The target is the RrmJ-type SAM-dependent 2'-O-methyltransferase domain of cap-specific mRNA (nucleoside-2'-O-)-methyltransferase 1 from Leishmania braziliensis.

Target sequence: QFSNRAGHKLLESMESTGVWMELSKLLCGKSRKRPRDFAFADVCGGPGAFSQALFKAGRKQGWRHLHGYGMTLAGVSGLDWYNSLLNSPQFTCTYGLDGTGDIFKLSNIDCLVSITKAAPMFLVVADGGFSVDFSVANYQETISSRIMYGQWLAALKLLRKGGCCVLKLFDTFSPLSRAVVYLSCFLYSRVHVAKPRHSRVVNSERYLVCVDFL

Starting nanobody, numbered sequentially along the chain: EVQLLESGGGLVQPGGSLRLSCAASGFTLNNHVLSWVRQAPGKGPEWVSGIILSDGKTYYARSVEGRFTISRDNSKNTLYLQMNSLRAEDTAVYYCAKGALIRTRRKSNYFDHRGQGTLVTVSS

Computed backbone of the complex, before any changes:
């Protein structure tokens, strides 16, 4: 079934940390000008739970010029974009320079940056979704750390000043996770670490919410 | 209309060098990449090197980094691949390919256009 639990967690985190209000102010403006265009990037986002939630919420807010940009691994069953997103004129995707969609390749990140260079990129979201064969379980934290760092770096390269990001953290205790949170405090006006309210698994899952890219 | 024509392949000994050319025409720069992609007999295509046309940045697969150099001559609309320190595993048909940066489908058509290819054989 097409239950969007991840999308609900995203929107809840954005509401509780003020991201949603910040984005609404950016779009509506107080000067009676035309509503601004707004773009978001959904990094490692396949099959598109975050993008679907953002489009639905944006439609309720009347955001008529919302455009989403996505990059996710190519050819991995269950991680590639929903057909509804691929067929939407409001959603543009790339699989990077080499066609893989691999966030660990700087060339692929730069490809995404290139296609969004003119876009009003005020939001970057990253679910960090992946499935790993646990036959090498001792590398699980290393793999998760590389994914998290790649998403964090992509946000820095994609965002316009004033923008926000919401990125999945798999833990808050590893040296890399702590460093990313610490460094974010110098790069954004506000930084939050939020726990999903209905976490069903014993895990360290948290969301890094950064507001107002300096 | 996009046209891509590769040339410069041939037989070369290990450790040797070869320069591939790709004559390109018929497209605008702002959302495109040009790449070299190779396909060894019986294997799938492998991306080798690419250039983002809007800013001229170049990138390489790890298997060729330090040995291959991609470049472009705008006055001749030509893409080059200088291949040094060639190895037997570099043997393949090399294609010049134009890719759309955006709205790449999930199928194996990541590149919109490619040429007919030029064969590089590295053998004693």
């Amino acid at each position: 079934q097409f239950s969007n639990r991840a999308g609900h967690k995203l929107l809840e985190s954005m509401e509780s940390t003020g991201v949603w209000m910040e984005l609404s102010k950016l779009l509506c403006g107080k000067s009676r000008k035309r509503p601004r265009d707004f773009a978001f990037a959904d990094v490692c986002g396949g099959p598109g739970a975050f993008s679907q939630a953002l489009f639905k919420a944006g439609r309720k807010q009347g955001w008529r010029h919302l455009h989403g940009y996505g990059m996710t691994l190519a050819g991995v069953s269950g991680l590639d974009w929903y057909n509804s997103l691929l067929n939407s004129p409001q959603f543009t995707c790339t699989y990077g320079l080499d066609g893989t969609g691999d966030i660990f390749k700087l060339s692929n990140i730069d490809c995404l940056v290139s296609i969004t260079k003119a876009a009003p990129m005020f939001l970057v979201v990253a679910d960090g979704g992946f499935s790993v064969d646990f036959s090498v379980a001792n590398y699980q934290e290393t793999i998760s750390s590389r994914i998290m760092y790649g998403q964090w770096l992509a946000a820095l390269k994609l965002l316009r000043k004033g923008g926000c990001c919401v990125l999945k953290l798999f833990d808050t205790f590893s040296p890399l996770s702590r460093a990313v949170v610490y460094l974010s405090c110098f790069l954004y006006s506000r930084v939050h670490v939020a726990k999903p309210r209905h976490s069903r698994v014993v895990n360290s899952e948290r969301y890094l919410v950064c507001v107002d890219f300096l | 209309e996009v046209q891509l024509l590769e040339s410069g392949g041939g037989l070369v000994q290990p450790g040797g060098s070869l320069r591939l050319s790709c004559a390109a025409s018929g497209f605008t720069l702002n959302n495109h990449v040009l790449s070299w992609v190779r396909q060894a007999p019986g294997k799938g295509p492998e991306w080798v090197s690419g250039i983002i046309l809007s800013d001229g940045k170049t990138y390489y697969a790890r298997s060729v980094e330090g040995r291959f150099t991609i470049s472009r001559d705008n006055s001749k609309n030509t893409l080059y691949l200088q291949m040094n320190s060639l190895r037997a595993e570099d043997t393949a048909v090399y294609y010049c390919a134009k890719g759309a940066l955006i709205r790449t489908r999930r199928k194996s058509n990541y590149f919109d256009h490619r040429g007919q290819g030029t064969l590089v054989t590295v053998s004693s």

All structures here, and all verdicts on whether a replacement helps or harms binding, come from computation rather than measurement.

The first design changes the binder's Ile52 to Met and Tyr59 to His, both in CDR2, and probably ranks lower than the starting nanobody, which remains the incumbent. Ile52 originally rests against the target's helical Asp110, while Tyr59 hydrogen-bonds to that aspartate and packs against it, Leu97 and Ser107. The variant has no reliable pose, so its contacts are unknown, and neither replacement can be singled out.

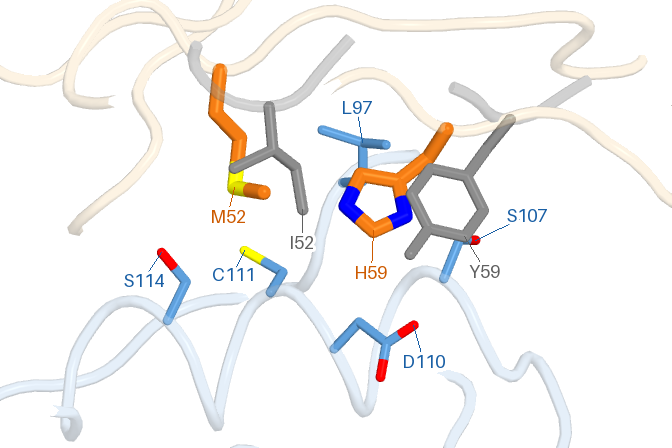
Ile52 to Met and Tyr59 to His near target Leu97, Ser107 and Asp110, with old side chains gray, new ones orange and target residues blue. These views use one predicted model apiece and draw its polar contacts as dashes; the description keeps to bonds found in a majority of the models.

In CDR3, Ile102 to Glu with Arg106 to Tyr ranks about level with the incumbent. Glu102 keeps the isoleucine's contacts with target Thr92 and Ile115 and adds a salt bridge to Lys117. Tyr106 lies against target Leu86 and Tyr95, whereas the arginine touched Asp80 and hydrogen-bonded to Asn83. Even with a new salt bridge, the exchange brings no net predicted gain and is not kept.

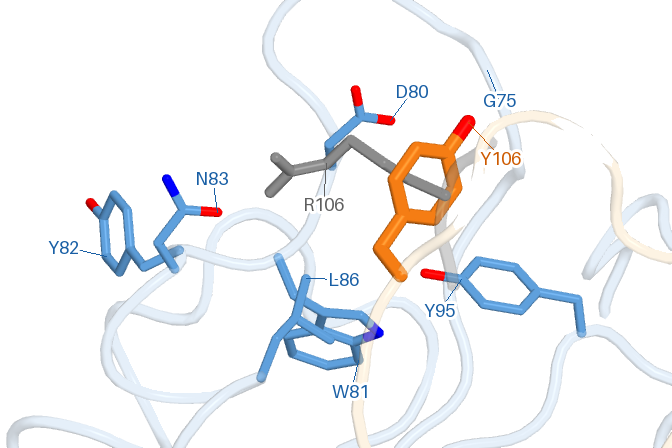
Arg106 to Tyr among target residues including Asp80, Asn83, Leu86 and Tyr95.

Arg106 to Lys alone leaves the ranking essentially unchanged. The lysine preserves the charge but finds no lasting partner in place of target Asp80 and Asn83. The binder shifts, bringing its Leu101 against the target strand from Thr92 to Thr94. The arginine's contacts therefore appear dispensable, or easily offset.

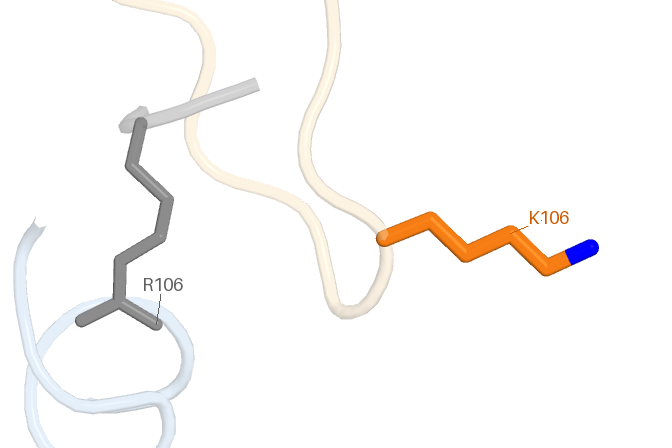
Arg106 to Lys, with the old binder overlaid on the new pose and no target residue near enough to draw.

Pairing Thr104 to Val with Arg106 to Met also performs much like the incumbent in silico. Binder residue 104 only grazes the target, before and after. Met106 packs against target Asn83, Leu86 and Asn87 and makes a backbone hydrogen bond with Leu86, while a shift in pose adds some contacts elsewhere and removes others. With arginine, tyrosine, lysine and methionine all tolerated, position 106 seems to demand little.

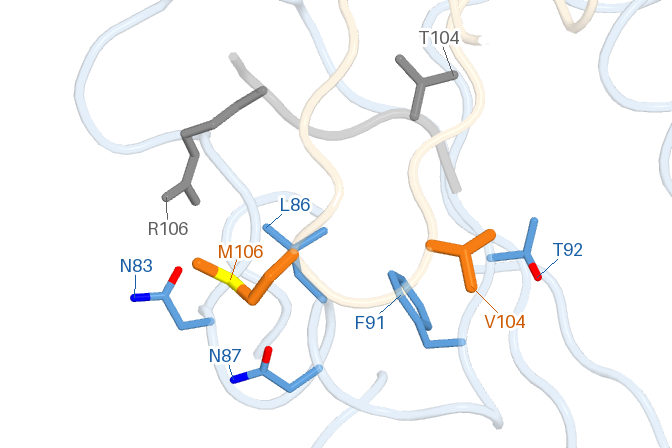
Thr104 to Val and Arg106 to Met near target Asn83, Leu86, Asn87 and Thr92, with the old binder overlaid on the new pose.

Tyr59 to Lys together with Tyr110 to Arg is predicted to destabilize the complex severely. In the incumbent, Tyr59 spans target Leu97, Ser107 and Asp110, and the binder's Tyr110 covers the target's loop residue Gly99. No dependable pose emerges for the variant. Flexible, charged chains may be poor substitutes for these flat rings, though this design cannot apportion the loss.

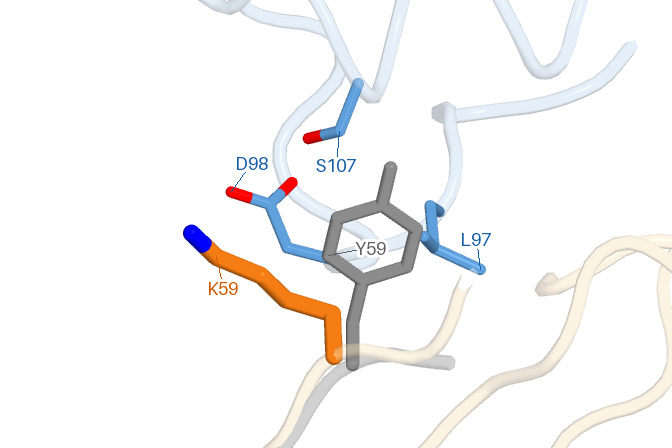
Tyr59 to Lys near target Leu97, Asp98 and Ser107, with the old binder overlaid on the new pose.

On its own, Thr104 to Val makes no appreciable difference to the ranking. The threonine only brushes target Cys93 and Tyr95, whereas valine, with a methyl in place of the hydroxyl, settles against Tyr95. The pose moves, however, and binder Val33, Ile102 and Tyr110 each lose a contact, which may cancel the gains. The starting nanobody stays the incumbent.

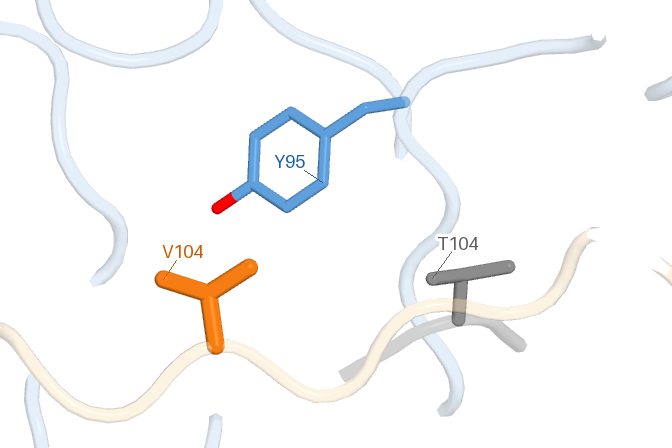
Thr104 to Val beside target Tyr95, with the old binder overlaid on the new pose.

Tyr59 to Ile ranks far lower. Isoleucine is hydrophobic, but it has neither the ring that lay across target Leu97 and Ser107 nor a hydroxyl to offer Asp110, and the binder can no longer be placed with confidence. Because this replacement comes alone, it suggests that hydrophobicity is not enough at position 59.

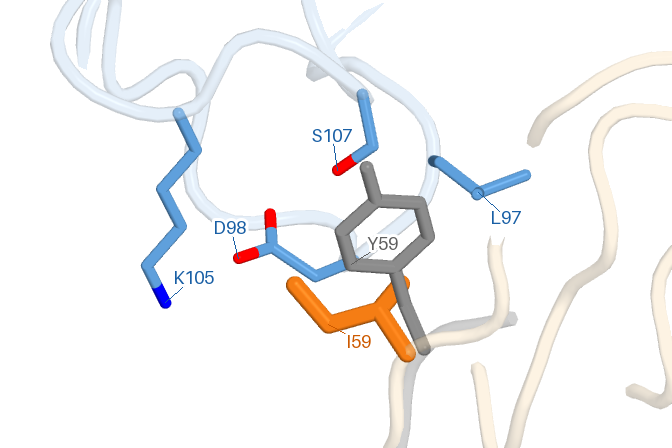
Tyr59 to Ile near target Leu97, Asp98, Lys105 and Ser107, with the old binder overlaid on the new pose.

With Ser54 to Glu in CDR2, the design underperforms in silico. The serine hydrogen-bonds to target Ser114, on the same helix face as Asp110. A longer, negatively charged side chain might crowd that helix or repel the aspartate, but the variant's pose is too uncertain to confirm either idea.

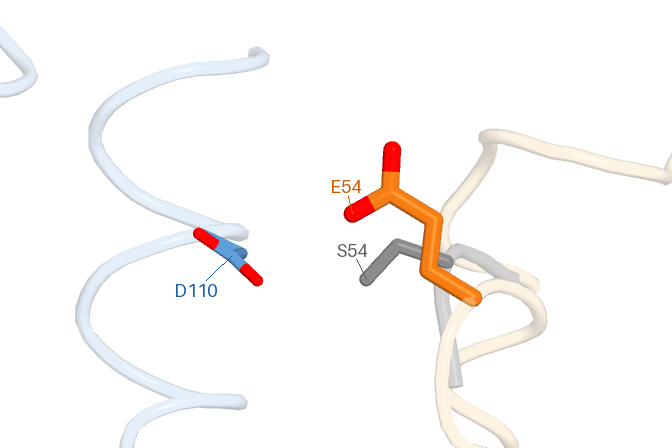
Ser54 to Glu near target Asp110, with the old binder overlaid on the new pose.

Changing Tyr59 to Thr is predicted to destabilize the complex. Threonine retains a hydroxyl, but is probably too short to reach target Asp110 while also covering Leu97 and Ser107, and no trustworthy pose results. Taken with the isoleucine result, this implies that tyrosine suits the site by combining reach, a broad surface and a hydrogen-bond donor.

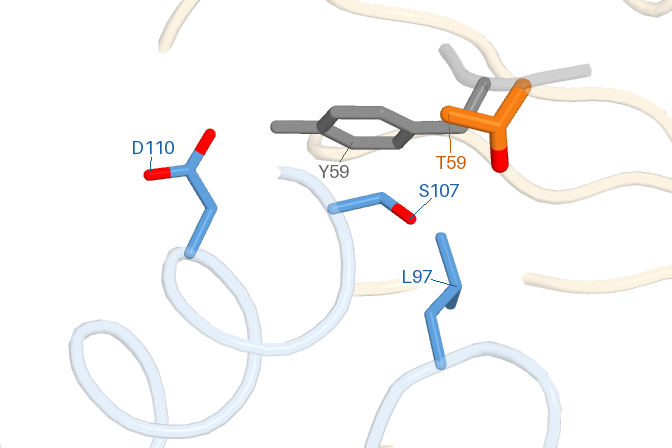
Tyr59 to Thr with target Leu97, Ser107 and Asp110.

Combining Val33 to Trp in CDR1 with Tyr59 to Thr also ranks below the incumbent. Both original side chains lean on target Leu97, and the new contacts cannot be assigned reliably. Tryptophan evidently does not make up for the missing tyrosine, but its own effect is unclear, since the threonine already lowers the ranking alone.

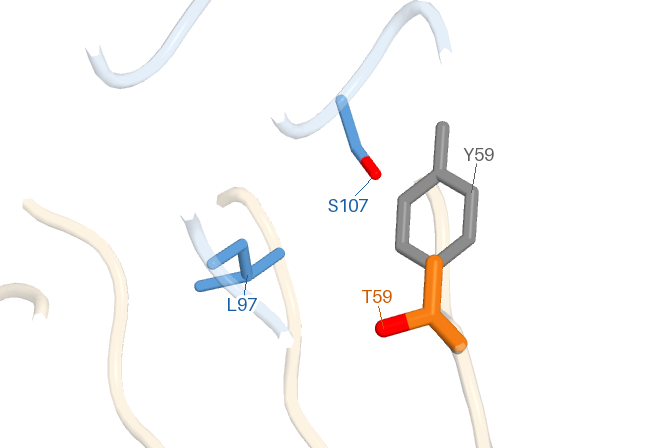
Tyr59 to Thr in the paired design, near target Leu97 and Ser107, with the old binder overlaid on the new pose.

Val33 to Ile outperforms the incumbent in silico. Where valine touched the target's Leu97 loop, isoleucine, one carbon larger, meets Ser114 on the helix. The pose adjusts: binder Leu101 gains a backbone hydrogen bond with target Tyr95 and takes over from binder Tyr110 against target Gly99, while binder Arg103 forms a salt bridge with target Asp80. The benefit may owe as much to this reseating as to the local contact. The Ile33 design becomes the incumbent.

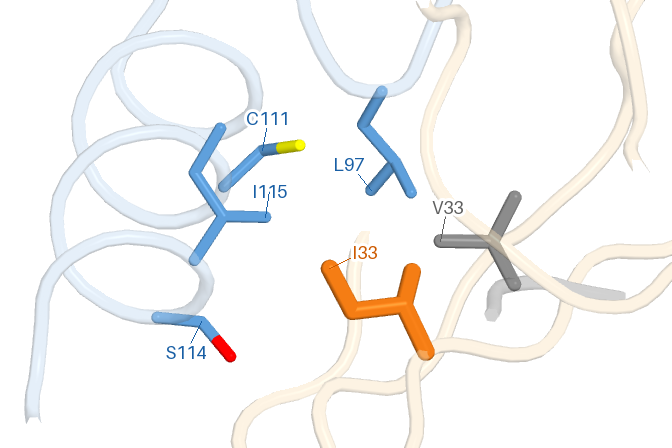
Val33 to Ile with target Leu97, Cys111, Ser114 and Ile115.

On that background, changing the binder's Gly99 to Leu and Ile102 to Ala is predicted to stabilize the complex. The glycine had no persistent partner, whereas Leu99 reaches target Ile115. Ile102 was resting on target Thr94, and Ala102 instead makes a backbone-to-backbone hydrogen bond with Cys93, perhaps because a small side chain lets CDR3 approach the strand differently. In the shifted pose, binder Leu101 trades its hydrogen bonds to target Thr94 and Tyr95 for packing against Thr92 and Ile115. Both replacements are carried forward, their separate contributions unknown.

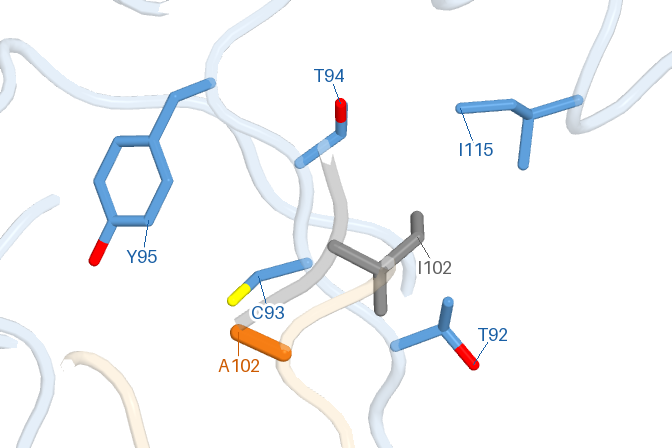
Ile102 to Ala beside target Thr92, Cys93, Thr94, Tyr95 and Ile115.

Ile33 to Met with Leu101 to Val ranks slightly higher. In the incumbent's pose, Ile33 only skims the target, but the longer, unbranched methionine lies against Cys111, Ser114 and Ile115, a largely nonpolar patch of helix. Val101 keeps target Ile115 and gives up Thr92, and binder Leu99 loses its contact with Ile115. Elsewhere, binder Ser35 gains a hydrogen bond to the backbone of target Leu97, and binder Tyr59 reaches target Leu106. The modest gain belongs to the pair, and both join the incumbent.

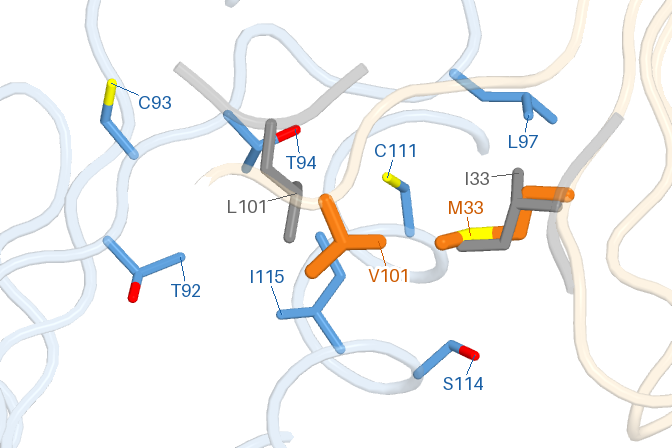
Ile33 to Met and Leu101 to Val with target residues including Thr92, Cys111, Ser114 and Ile115.

Met33 to Asn underperforms in silico. Asparagine still touches target Cys111 and forms a hydrogen bond to Ser114, but no longer reaches Ile115. That bond probably fails to repay the lost nonpolar packing and the cost of taking an amide out of water, so methionine stays.

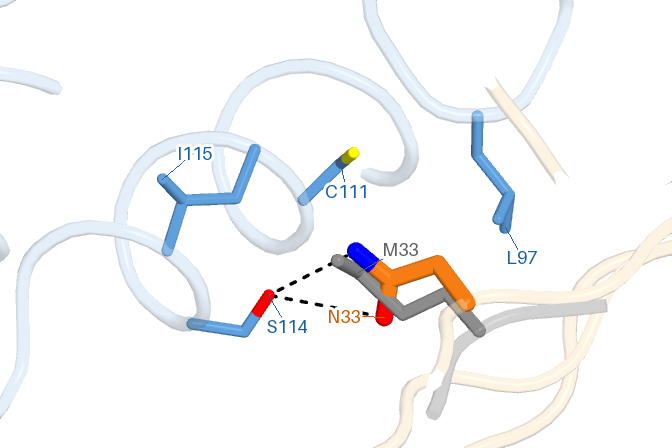
Met33 to Asn with target Leu97, Cys111, Ser114 and Ile115.

A design with Met33 to Leu and Leu34 to Trp likewise ranks lower. Leu33 contacts target Leu97 and Cys111, leaving Ser114 and Ile115, while binder residue 34 hardly meets the target in either form. New CDR3 contacts do not compensate. Leucine's shorter reach could be responsible, but so could a bulky tryptophan disturbing the nanobody's own packing.

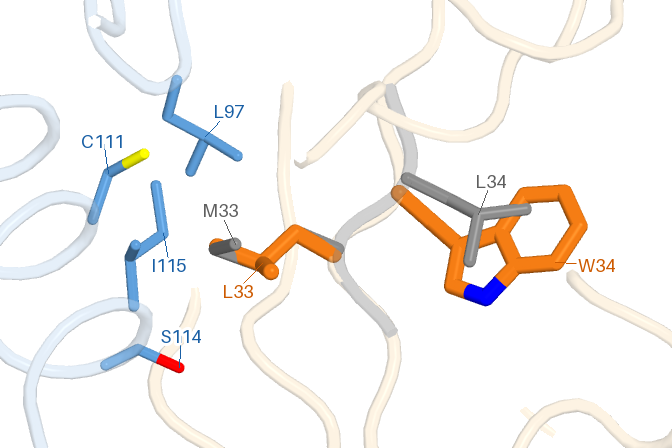
Met33 to Leu and Leu34 to Trp with target Leu97, Cys111, Ser114 and Ile115.

Lys107 to Asn in CDR3 is predicted to leave the complex about as stable as before. Neither side chain engages the target consistently. Nearby, binder Arg105 picks up a salt bridge to target Asp80 and contacts with Tyr95, while binder Ser35 loses its hydrogen bond. The replacement is not retained.

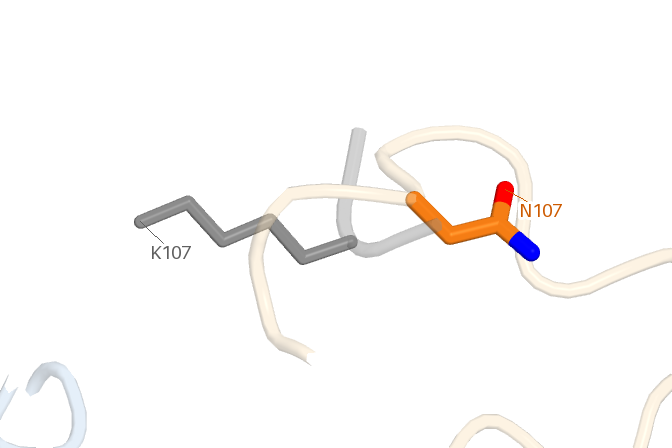
Lys107 to Asn, with the old binder overlaid on the new pose and no target residue near enough to draw.

Ile52 to Thr with Val101 to Leu ranks far below the incumbent. Thr52 still packs against target Asp110, Leu101 adds target Thr92 to its contact with Ile115, and binder Ser54 gains hydrogen bonds to target Ser114, so the contacts do not explain the drop. Earlier incumbents carried Leu101, which casts suspicion on the polar threonine, but no design tests it alone.

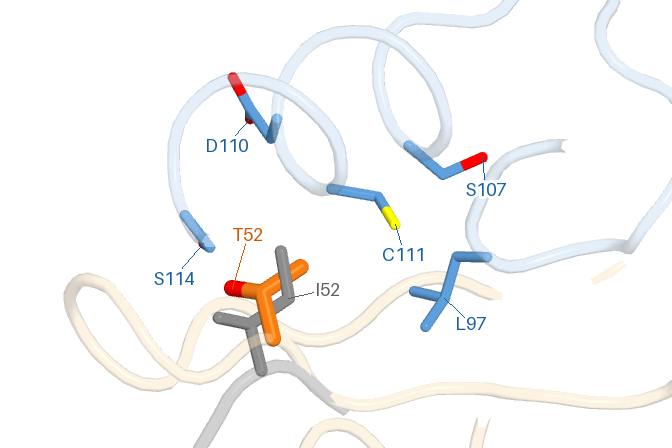
Ile52 to Thr with target Leu97, Ser107, Asp110, Cys111 and Ser114.

The best design overall is thus the incumbent, which differs from the start by Val33 to Met, Gly99 to Leu, Leu101 to Val and Ile102 to Ala. It ranks far higher than the starting nanobody, and its interface is predicted with confidence.

Its sequence: EVQLLESGGGLVQPGGSLRLSCAASGFTLNNHMLSWVRQAPGKGPEWVSGIILSDGKTYYARSVEGRFTISRDNSKNTLYLQMNSLRAEDTAVYYCAKLAVARTRRKSNYFDHRGQGTLVTVSS

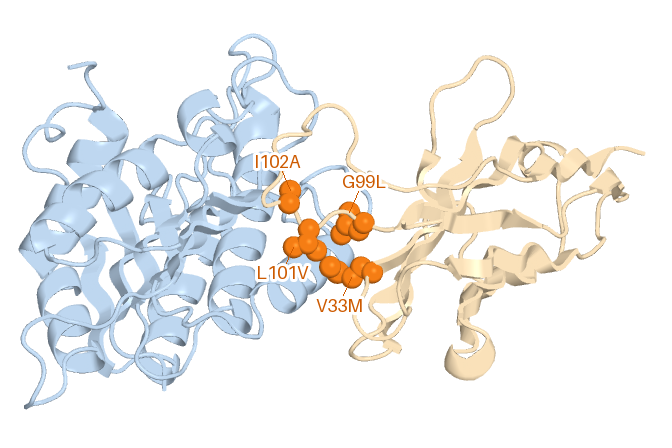
The whole final complex, with the target pale blue, the binder pale orange and side chains that differ from the start as orange spheres.

The predictions favor a binder that holds both the target's loop from Leu97 to Gly99 and its helical face from Leu106 to Ile115. Binder Tyr59 bridges the two and hydrogen-bonds to target Asp110, and no substitute tried appears to match it. The binder's Ile52 packs against that same aspartate, and its Lys57 forms a salt bridge to it. On the loop, binder Ser35 and Trp47 hydrogen-bond to the backbone of target Leu97, while the binder's aromatic Trp47 and Tyr110 supply packing. At binder position 33, the preference is for a long, flexible, nonpolar side chain that reaches target Cys111, Ser114 and Ile115. In CDR3, a nonpolar residue at 101 covers target Ile115, and Leu99 with a small Ala102 is favored as a pair.

The same predictions argue against replacing Tyr59, putting glutamate at 54 or putting a short polar residue at 33, and they suggest caution in altering Ile52 or pairing Leu33 with Trp34. Binder positions 104, 106 and 107 tolerate the replacements tried, but new contacts around them bring no evident gain in predicted binding.